A tyrosine sits at the start of a leucine-rich helical stretch in our target, the large ribosomal subunit protein uL10 from Mycoplasmatota. Beside it are loops with acidic side chains.

Here is the target: MSDLREAKVLVVNEITRAIEQSKSVVVAKYQGLTVENLQELRKEAKAHGVSLKVYKNRLVKQATSKLNYEALNDYLVGANIYVFGNEDDISAAKVIANFAKKFQALEIVAGIYENRVIDAKEVAVVATLPTYEEALMILGNSLLTPLRQLGLGMKMLVDENKIQE

And here is our starting design, a helical minibinder of 76 residues: SRLEREVIRAARALSRALREARRIGLGRLMSREFRRSLRAFMKTLEWFIRFFRKGGMRELVRATEEVYEDIERLLA

Predicted structure:
Amino acid sequence: MSDLREAKVLVVNEITRAIEQSKSVVVAKYQGLTVENLQELRKEAKAHGVSLKVYKNRLVKQATSKLNYEALNDYLVGANIYVFGNEDDISAAKVIANFAKKFQALEIVAGIYENRVIDAKEVAVVATLPTYEEALMILGNSLLTPLRQLGLGMKMLVDENKIQE
Amino acid sequence: SRLEREVIRAARALSRALREARRIGLGRLMSREFRRSLRAFMKTLEWFIRFFRKGGMRELVRATEEVYEDIERLLA
């Protein structure tokens, strides 16, 4: 039969596995970006554990149907790049949102986050969240102040008791 | 990771300090402003618990939950 049909099936399977294995997905329109812009985006993405793929929308729609993400399909219009966060569920949104600030031609349209389809506004909110490493640093610093304040208060209470004796 | 272990160690130190503060009666002597800051910190901890639970950081989540519970007991 057709080798093109077999190749199409392989691409749909690739997309299905890419979505299943990722921790988040972001979809963006990339029409108007130069090859140099895309190369810069790929370099930035690689530094943050994020993969970029260009797929035909029809093939992505077959994968989303298998995975019960059909709500994404209405967003898949025009030439799209598919962004897969492989290490965490935040970095894909951060990388693409930061790049979109530099290049207006890149337009975020939707994503998959926490096993549900989200719109461009929600992707923008996800992009503002800290990474897990950033969150660890923030929490660690946040613990120090109350720890110091309690230590000082307890020391003062012990010293007051000693003086009264 | 090293950073994760350091944060867990800090959370456990804070839990110990909170329990000791409760034992010696410091809770009644805390200023209204400090009590308010601890309540605000509890809301921040709720956010971090949800955030790290998604990442599968179970020991960190447990240590952070213990801080939350110990603050709650101190403020009771």
């Amino acid at each position: 039969m057709s080798d093109l049909r077999e190749a199409k099936v392989l691409v749909v399977n690739e997309i299905t596995r890419a979505i299943e294995q990722s921790k988040s997905v972001v979809v963006a329109k990339y029409q108007g970006l130069t090859v140099e812009n895309l190369q810069e985006l790929r370099k930035e993405a690689k530094a943050h554990g994020v993969s970029l793929k260009v797929y035909k929308n029809r093939l992505v729609k077959q994968a989303t149907s298998k995975l019960n993400y059909e709500a994404l399909n209405d967003y898949l219009v025009g030439a799209n790049i598919y962004v897969f966060g492989n290490e965490d569920d935040i970095s894909a949104a951060k990388v693409i949102a930061n790049f979109a600030k530099k290049f207006q031609a890149l337009e975020i349209v939707a994503g998959i986050y926490e096993n549900r389809v989200i719109d461009a506004k929600e992707v923008a909110v996800v992009a503002t969240l800290p990474t897990y490493e950033e969150a660890l640093m923030i929490l660690g610093n946040s613990l120090l102040t109350p720890l110091r304040q309690l230590g000082l208060g307890m020391k003062m209470l012990v010293d007051e008791n000693k003086i009264q004796e | 990771s090293r950073l994760e272990r350091e944060v867990i160690r800090a959370a456990r130190a804070l839990s110990r300090a909170l329990r000791e503060a409760r034992r010696i009666g410091l809770g009644r002597l805390m200023s209204r402003e400090f009590r308010r800051s601890l309540r605000a910190f509890m809301k921040t901890l709720e956010w971090f618990i949800r955030f790290f639970r998604k990442g599968g950081m179970r020991e960190l989540v447990r240590a952070t939950e213990e801080v939350y519970e110990d603050i709650e007991r101190l403020l009771a």

Every structure and outcome you will hear about is a computer prediction, with no laboratory measurement behind it. All substitutions are in the binder, and each round builds on the best design so far, the current lead.

We begin with Phe48Ile + Phe51Leu, and the starting design is predicted to remain by far the better binder. In the binder's second helix, Phe48 covers the target's Ala135, Ile138 and Leu139, while Phe51 nestles among Ile90, Pro130, Thr131, Tyr132 and Ala135. The variant cannot be placed reliably, perhaps because smaller side chains underfill this surface.

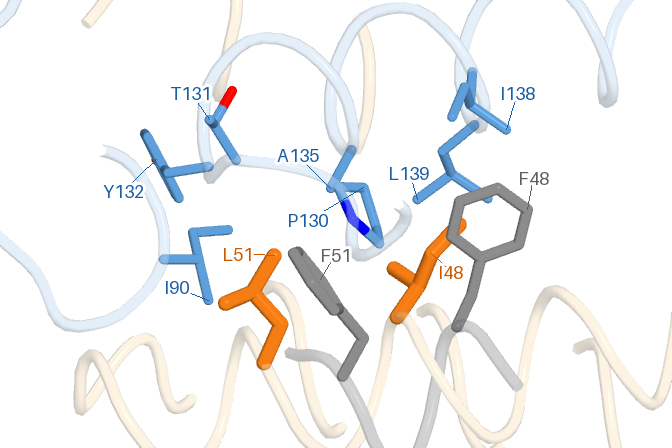
Phe48Ile + Phe51Leu near target Pro130, Tyr132 and Leu139, with old side chains gray, new ones orange and target residues blue. In every panel, a dashed line is a polar contact in that particular model; the text counts only contacts that most of the models share.

Round two, Glu20Lys + Leu38Thr, is a large step backward in predicted binding. Lys20 keeps the contact with the target's Met154 and adds a salt bridge to Glu165. But Thr38 gives up a faint touch on Pro146, and the binder's Leu26 and Phe34 lose their contacts. The new charge pair apparently cannot compensate.

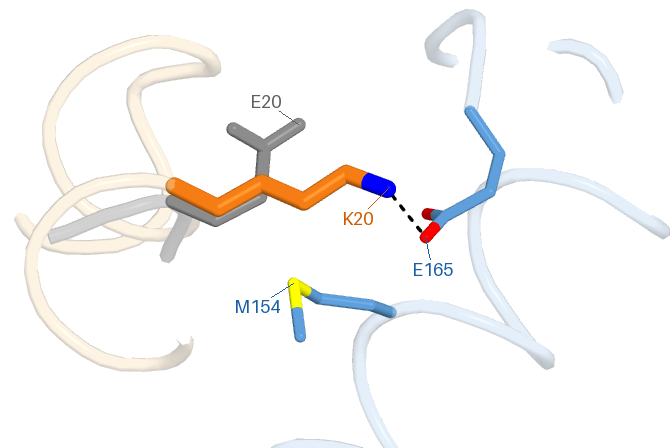
Glu20Lys with target Met154 and Glu165.

The Glu4His + Ala11Leu + Phe51Met variant looks, in the model, like a far worse binder. Originally Glu4 rests on the target's Leu136 and Ala11 grazes Leu143. Losing the ring at 51 may matter, but without a dependable structure we cannot apportion blame.

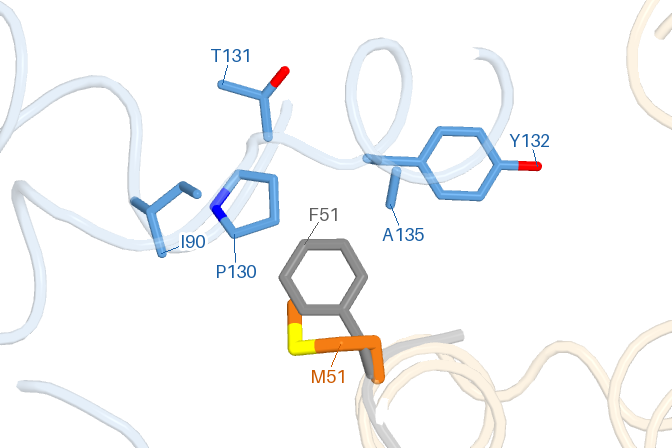
Phe51Met with target Ile90, Pro130, Tyr132 and Ala135.

With Leu14Gln + Phe52Ile, the complex is predicted to be much looser, and its arrangement is uncertain. Leu14 normally meets the target's Leu143, Pro146 and Leu147, a greasy home for a polar amide. Phe52 spans Tyr132, Ala135, Leu136 and Leu139, which isoleucine may struggle to cover.

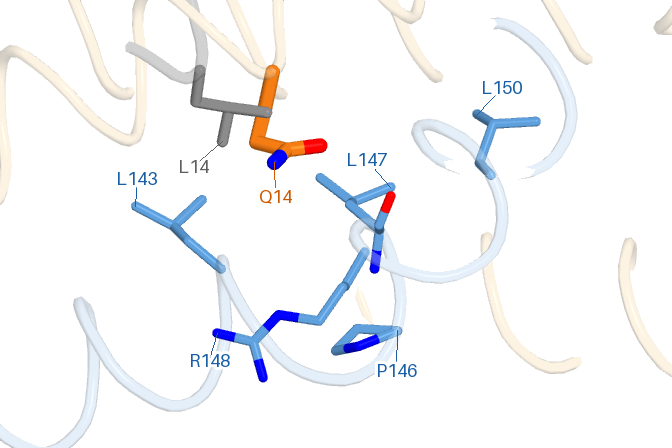
Leu14Gln with target Leu143, Pro146 and Leu147.

Next, Glu4Ser + Val7Tyr + Glu20Pro sharply decreases predicted affinity, again leaving no trustworthy placement. Val7 fits against the target's Leu136, Leu139 and Gly140, where tyrosine may be too bulky. Serine shortens the reach toward Leu136, and proline could disrupt the first helix opposite Met154.

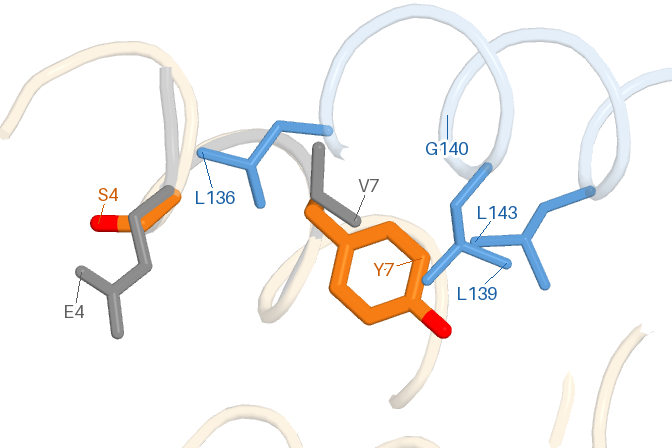
Val7Tyr and Glu4Ser, laid onto the earlier design's pose, with target Leu136, Leu139 and Gly140.

In round six, Ala10Leu + Leu26Phe + Gly55Arg, the modelled bond with the target is stronger, and this becomes the current lead. Alanine only brushed the target's Leu143, whereas Leu10 reaches Gly140, Leu143 and Leu144. Phe26, in a loop, extends its contact from Gly153 to Leu150, Met154 and Leu157.

Arg55 trades glycine's backbone hydrogen bond to the target's Tyr132 for packing against it, a salt bridge with Asp89 and a hydrogen bond to Tyr113, previously the partner of binder Lys54. Any of the three could contribute.

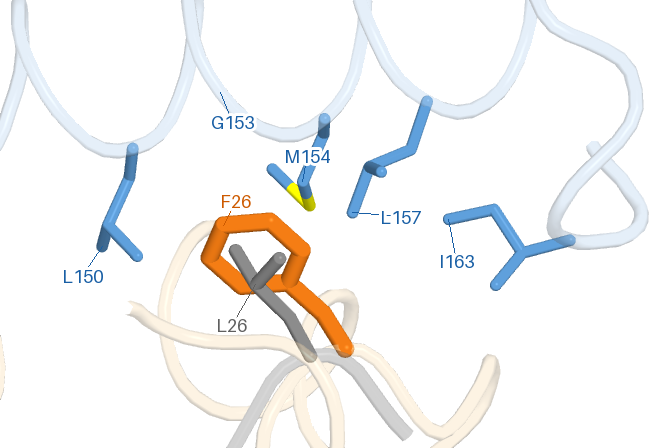
Leu26Phe with target Leu150, Gly153, Met154 and Leu157.

If we make Arg23His + Leu29Val + Phe48Tyr, the current lead is predicted to be roughly matched, so we keep it. His23 drops a marginal contact with the target's Glu165, Val29 still reaches Leu157, and Tyr48 keeps phenylalanine's partners. Retaining a ring seems compatible with this patch.

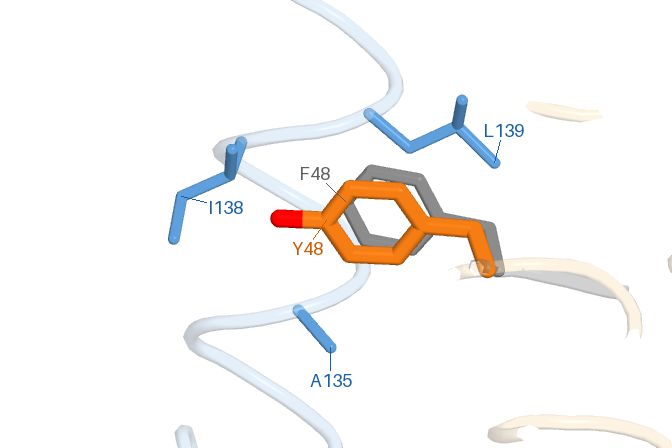
Phe48Tyr with target Ala135, Ile138 and Leu139.

Round eight, Phe41Asn + Phe51Tyr, is an improvement in predicted binding, and we carry both forward. Asn41 exchanges packing against the target's Ser142, Leu143 and Pro146 for a hydrogen bond to the Ser142 backbone. Tyr51 keeps the ring contacts and adds hydrogen bonds to the backbone of Pro130, Thr131 and Tyr132. The binder's third helix also engages Leu139 and Leu143. Satisfying exposed backbone plausibly helps, though neither substitution is tested alone.

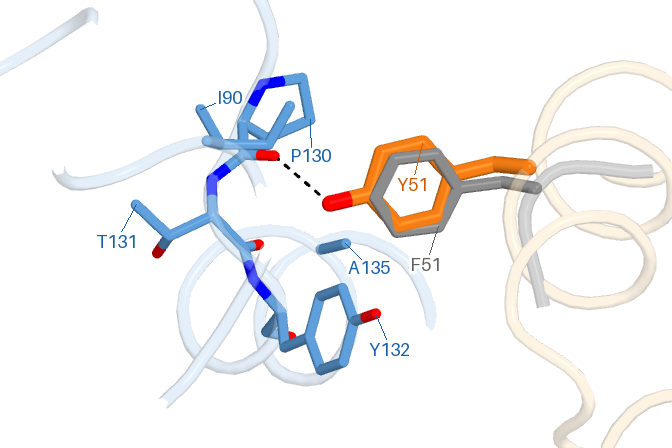
Phe51Tyr with target Pro130, Thr131, Tyr132 and Ala135.

The Tyr51Asn + Leu60Ile variant looks like a worse binder in the prediction. Ile60 still contacts the target's Leu139, but Asn51 merely skims Leu129, losing tyrosine's packing and hydrogen bonds. The binder's Asn41 loses its hydrogen bond too. Polarity without the ring's reach seems insufficient at 51.

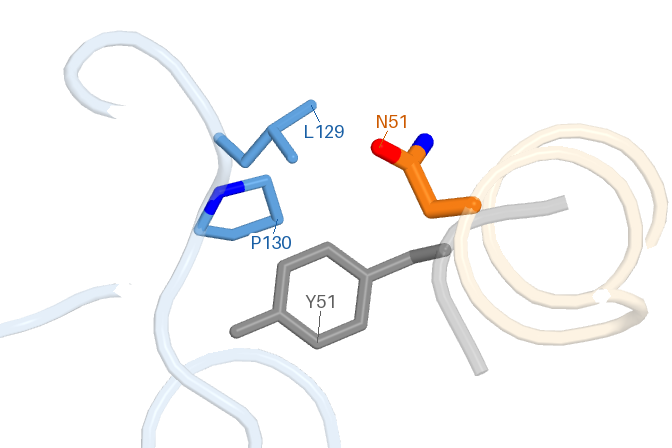
Tyr51Asn with target Leu129 and Pro130, the old binder laid onto the new pose.

With Leu3Arg + Ile71Phe, the modelled complex is about as tight as before, and the current lead stays. Arg3 turns a contact with the target's Glu133 into a salt bridge while keeping Leu136, and Phe71 newly reaches Pro146. Binder Leu10 loses Leu144, so gains and losses may cancel.

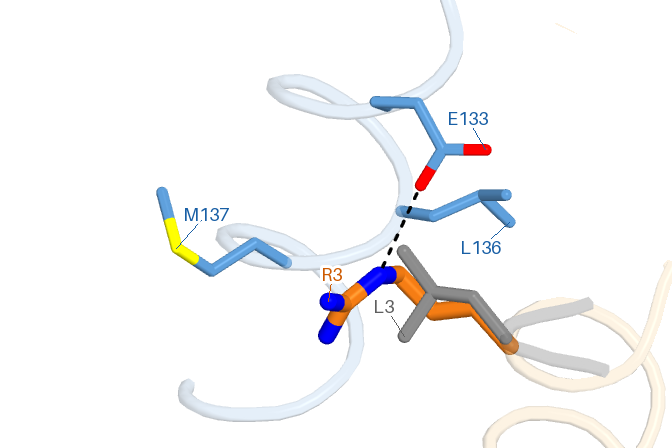
Leu3Arg with target Glu133, Leu136 and Met137.

In round eleven, Tyr51Met + Arg55Ala greatly decreases predicted affinity, and no reliable complex emerges. Methionine lacks the ring and hydroxyl that engage the target around Pro130, and alanine cannot pair with Asp89. We are probably removing neighboring anchors together.

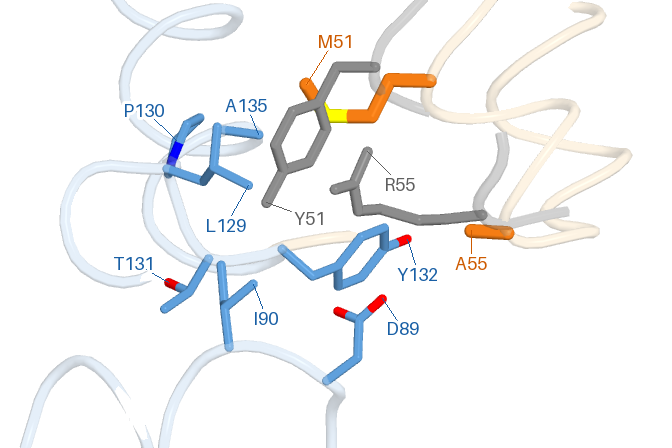
Tyr51Met + Arg55Ala with target Asp89, Pro130, Thr131 and Tyr132.

In the Arg5Asp + Thr44Glu variant, the predicted bond is about as strong as in the current lead, which we retain. Position 5 makes no lasting target contact either way. Glu44 turns a glancing contact with the target's Ser142 into a hydrogen bond, while binder Leu60 lets go of Leu139.

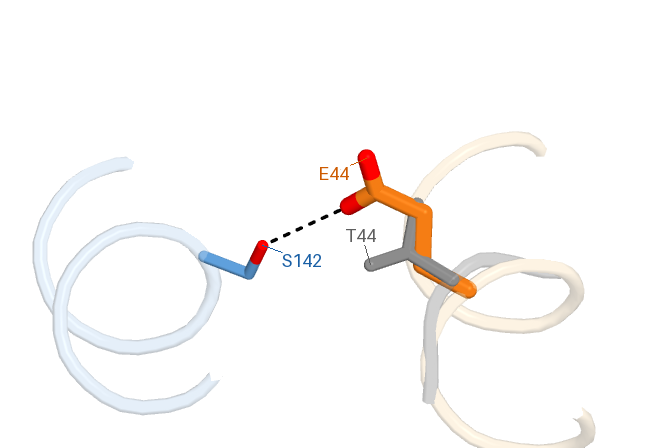
Thr44Glu with target Ser142.

If we make Ser37Glu + Met57Ala, the current lead is predicted to be outperformed, so we adopt both. Position 37 only grazes the target's Gln149, before and after. Ala57, in a loop, gives up methionine's contact with Leu136 and lightly touches Tyr132, which binder Glu4 now contacts. These shifts do not clearly explain the gain.

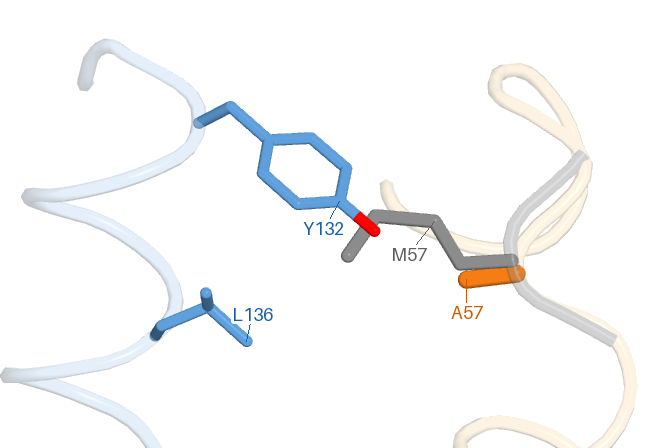
Met57Ala with target Tyr132 and Leu136.

Round fourteen, Tyr51Trp + Lys54Tyr, is a large step backward in predicted binding. Trp51 keeps the target's Tyr132 and Ala135 but loses Pro130 and the backbone hydrogen bonds. Tyr54 replaces a salt bridge to Glu114 with packing and a bond to its backbone. Bigger side chains apparently cannot stand in for those polar matches.

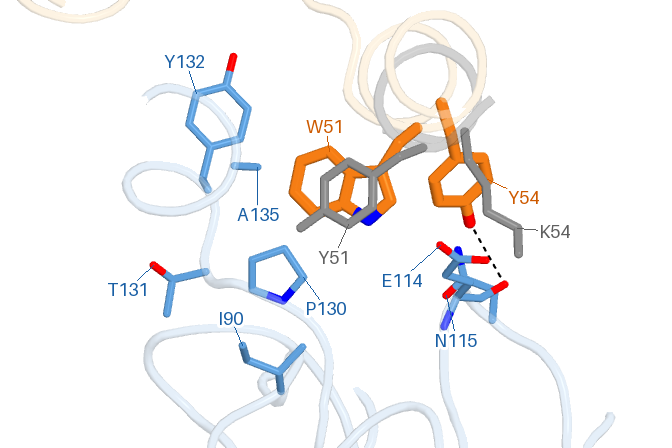
Tyr51Trp + Lys54Tyr with target Glu114, Pro130, Tyr132 and Ala135.

The Leu3Arg + Arg16Glu variant looks neither better nor worse in the model, and is set aside. Arg3 again pairs with the target's Glu133, keeping Leu136 and adding Met137, while position 16 stays out of the interface. That salt bridge, probably exposed to water, seems to add little.

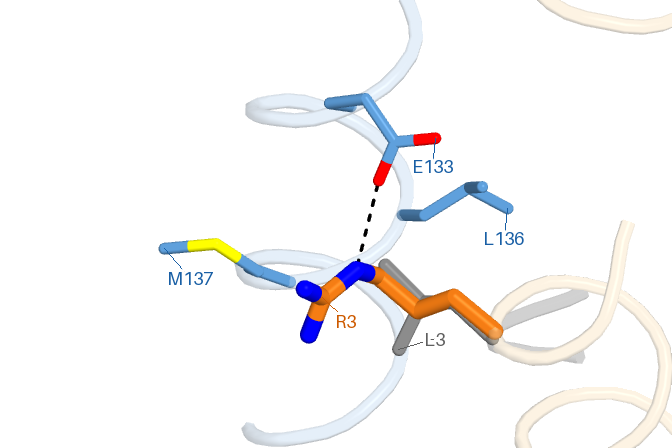
Leu3Arg with target Glu133, Leu136 and Met137.

So the best design comes from round thirteen. It carries Ala10Leu + Leu26Phe + Ser37Glu + Phe41Asn + Phe51Tyr + Gly55Arg + Met57Ala, and is predicted to bind far better than the start.

Here is its sequence: SRLEREVIRLARALSRALREARRIGFGRLMSREFRRELRANMKTLEWFIRYFRKRGARELVRATEEVYEDIERLLA

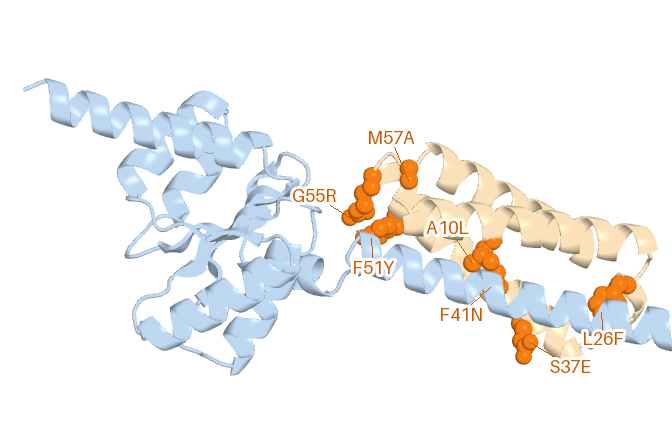
The whole final complex, with the target pale blue, the binder pale orange and side chains that differ from the start as orange spheres.

What does this target want? Remembering that the substitutions came in groups, the predictions favor a long hydrophobic face against its residues from Ala135 to Leu157. The binder supplies that with Val7, Leu10 and Leu14, and with rings at 26, 48 and 52. They also favor well-placed polar partners: Tyr51 for the target backbone from Pro130 to Tyr132, Asn41 for the Ser142 backbone, and Lys54 and Arg55 for the acidic Glu114 and Asp89.

They argue against nonaromatic side chains or tryptophan at 51 and, more tentatively, against shrinking 48 or 52, bulk at 7, polarity at 14 and proline within the first helix. Extra salt bridges at the rim bring no evident predicted benefit.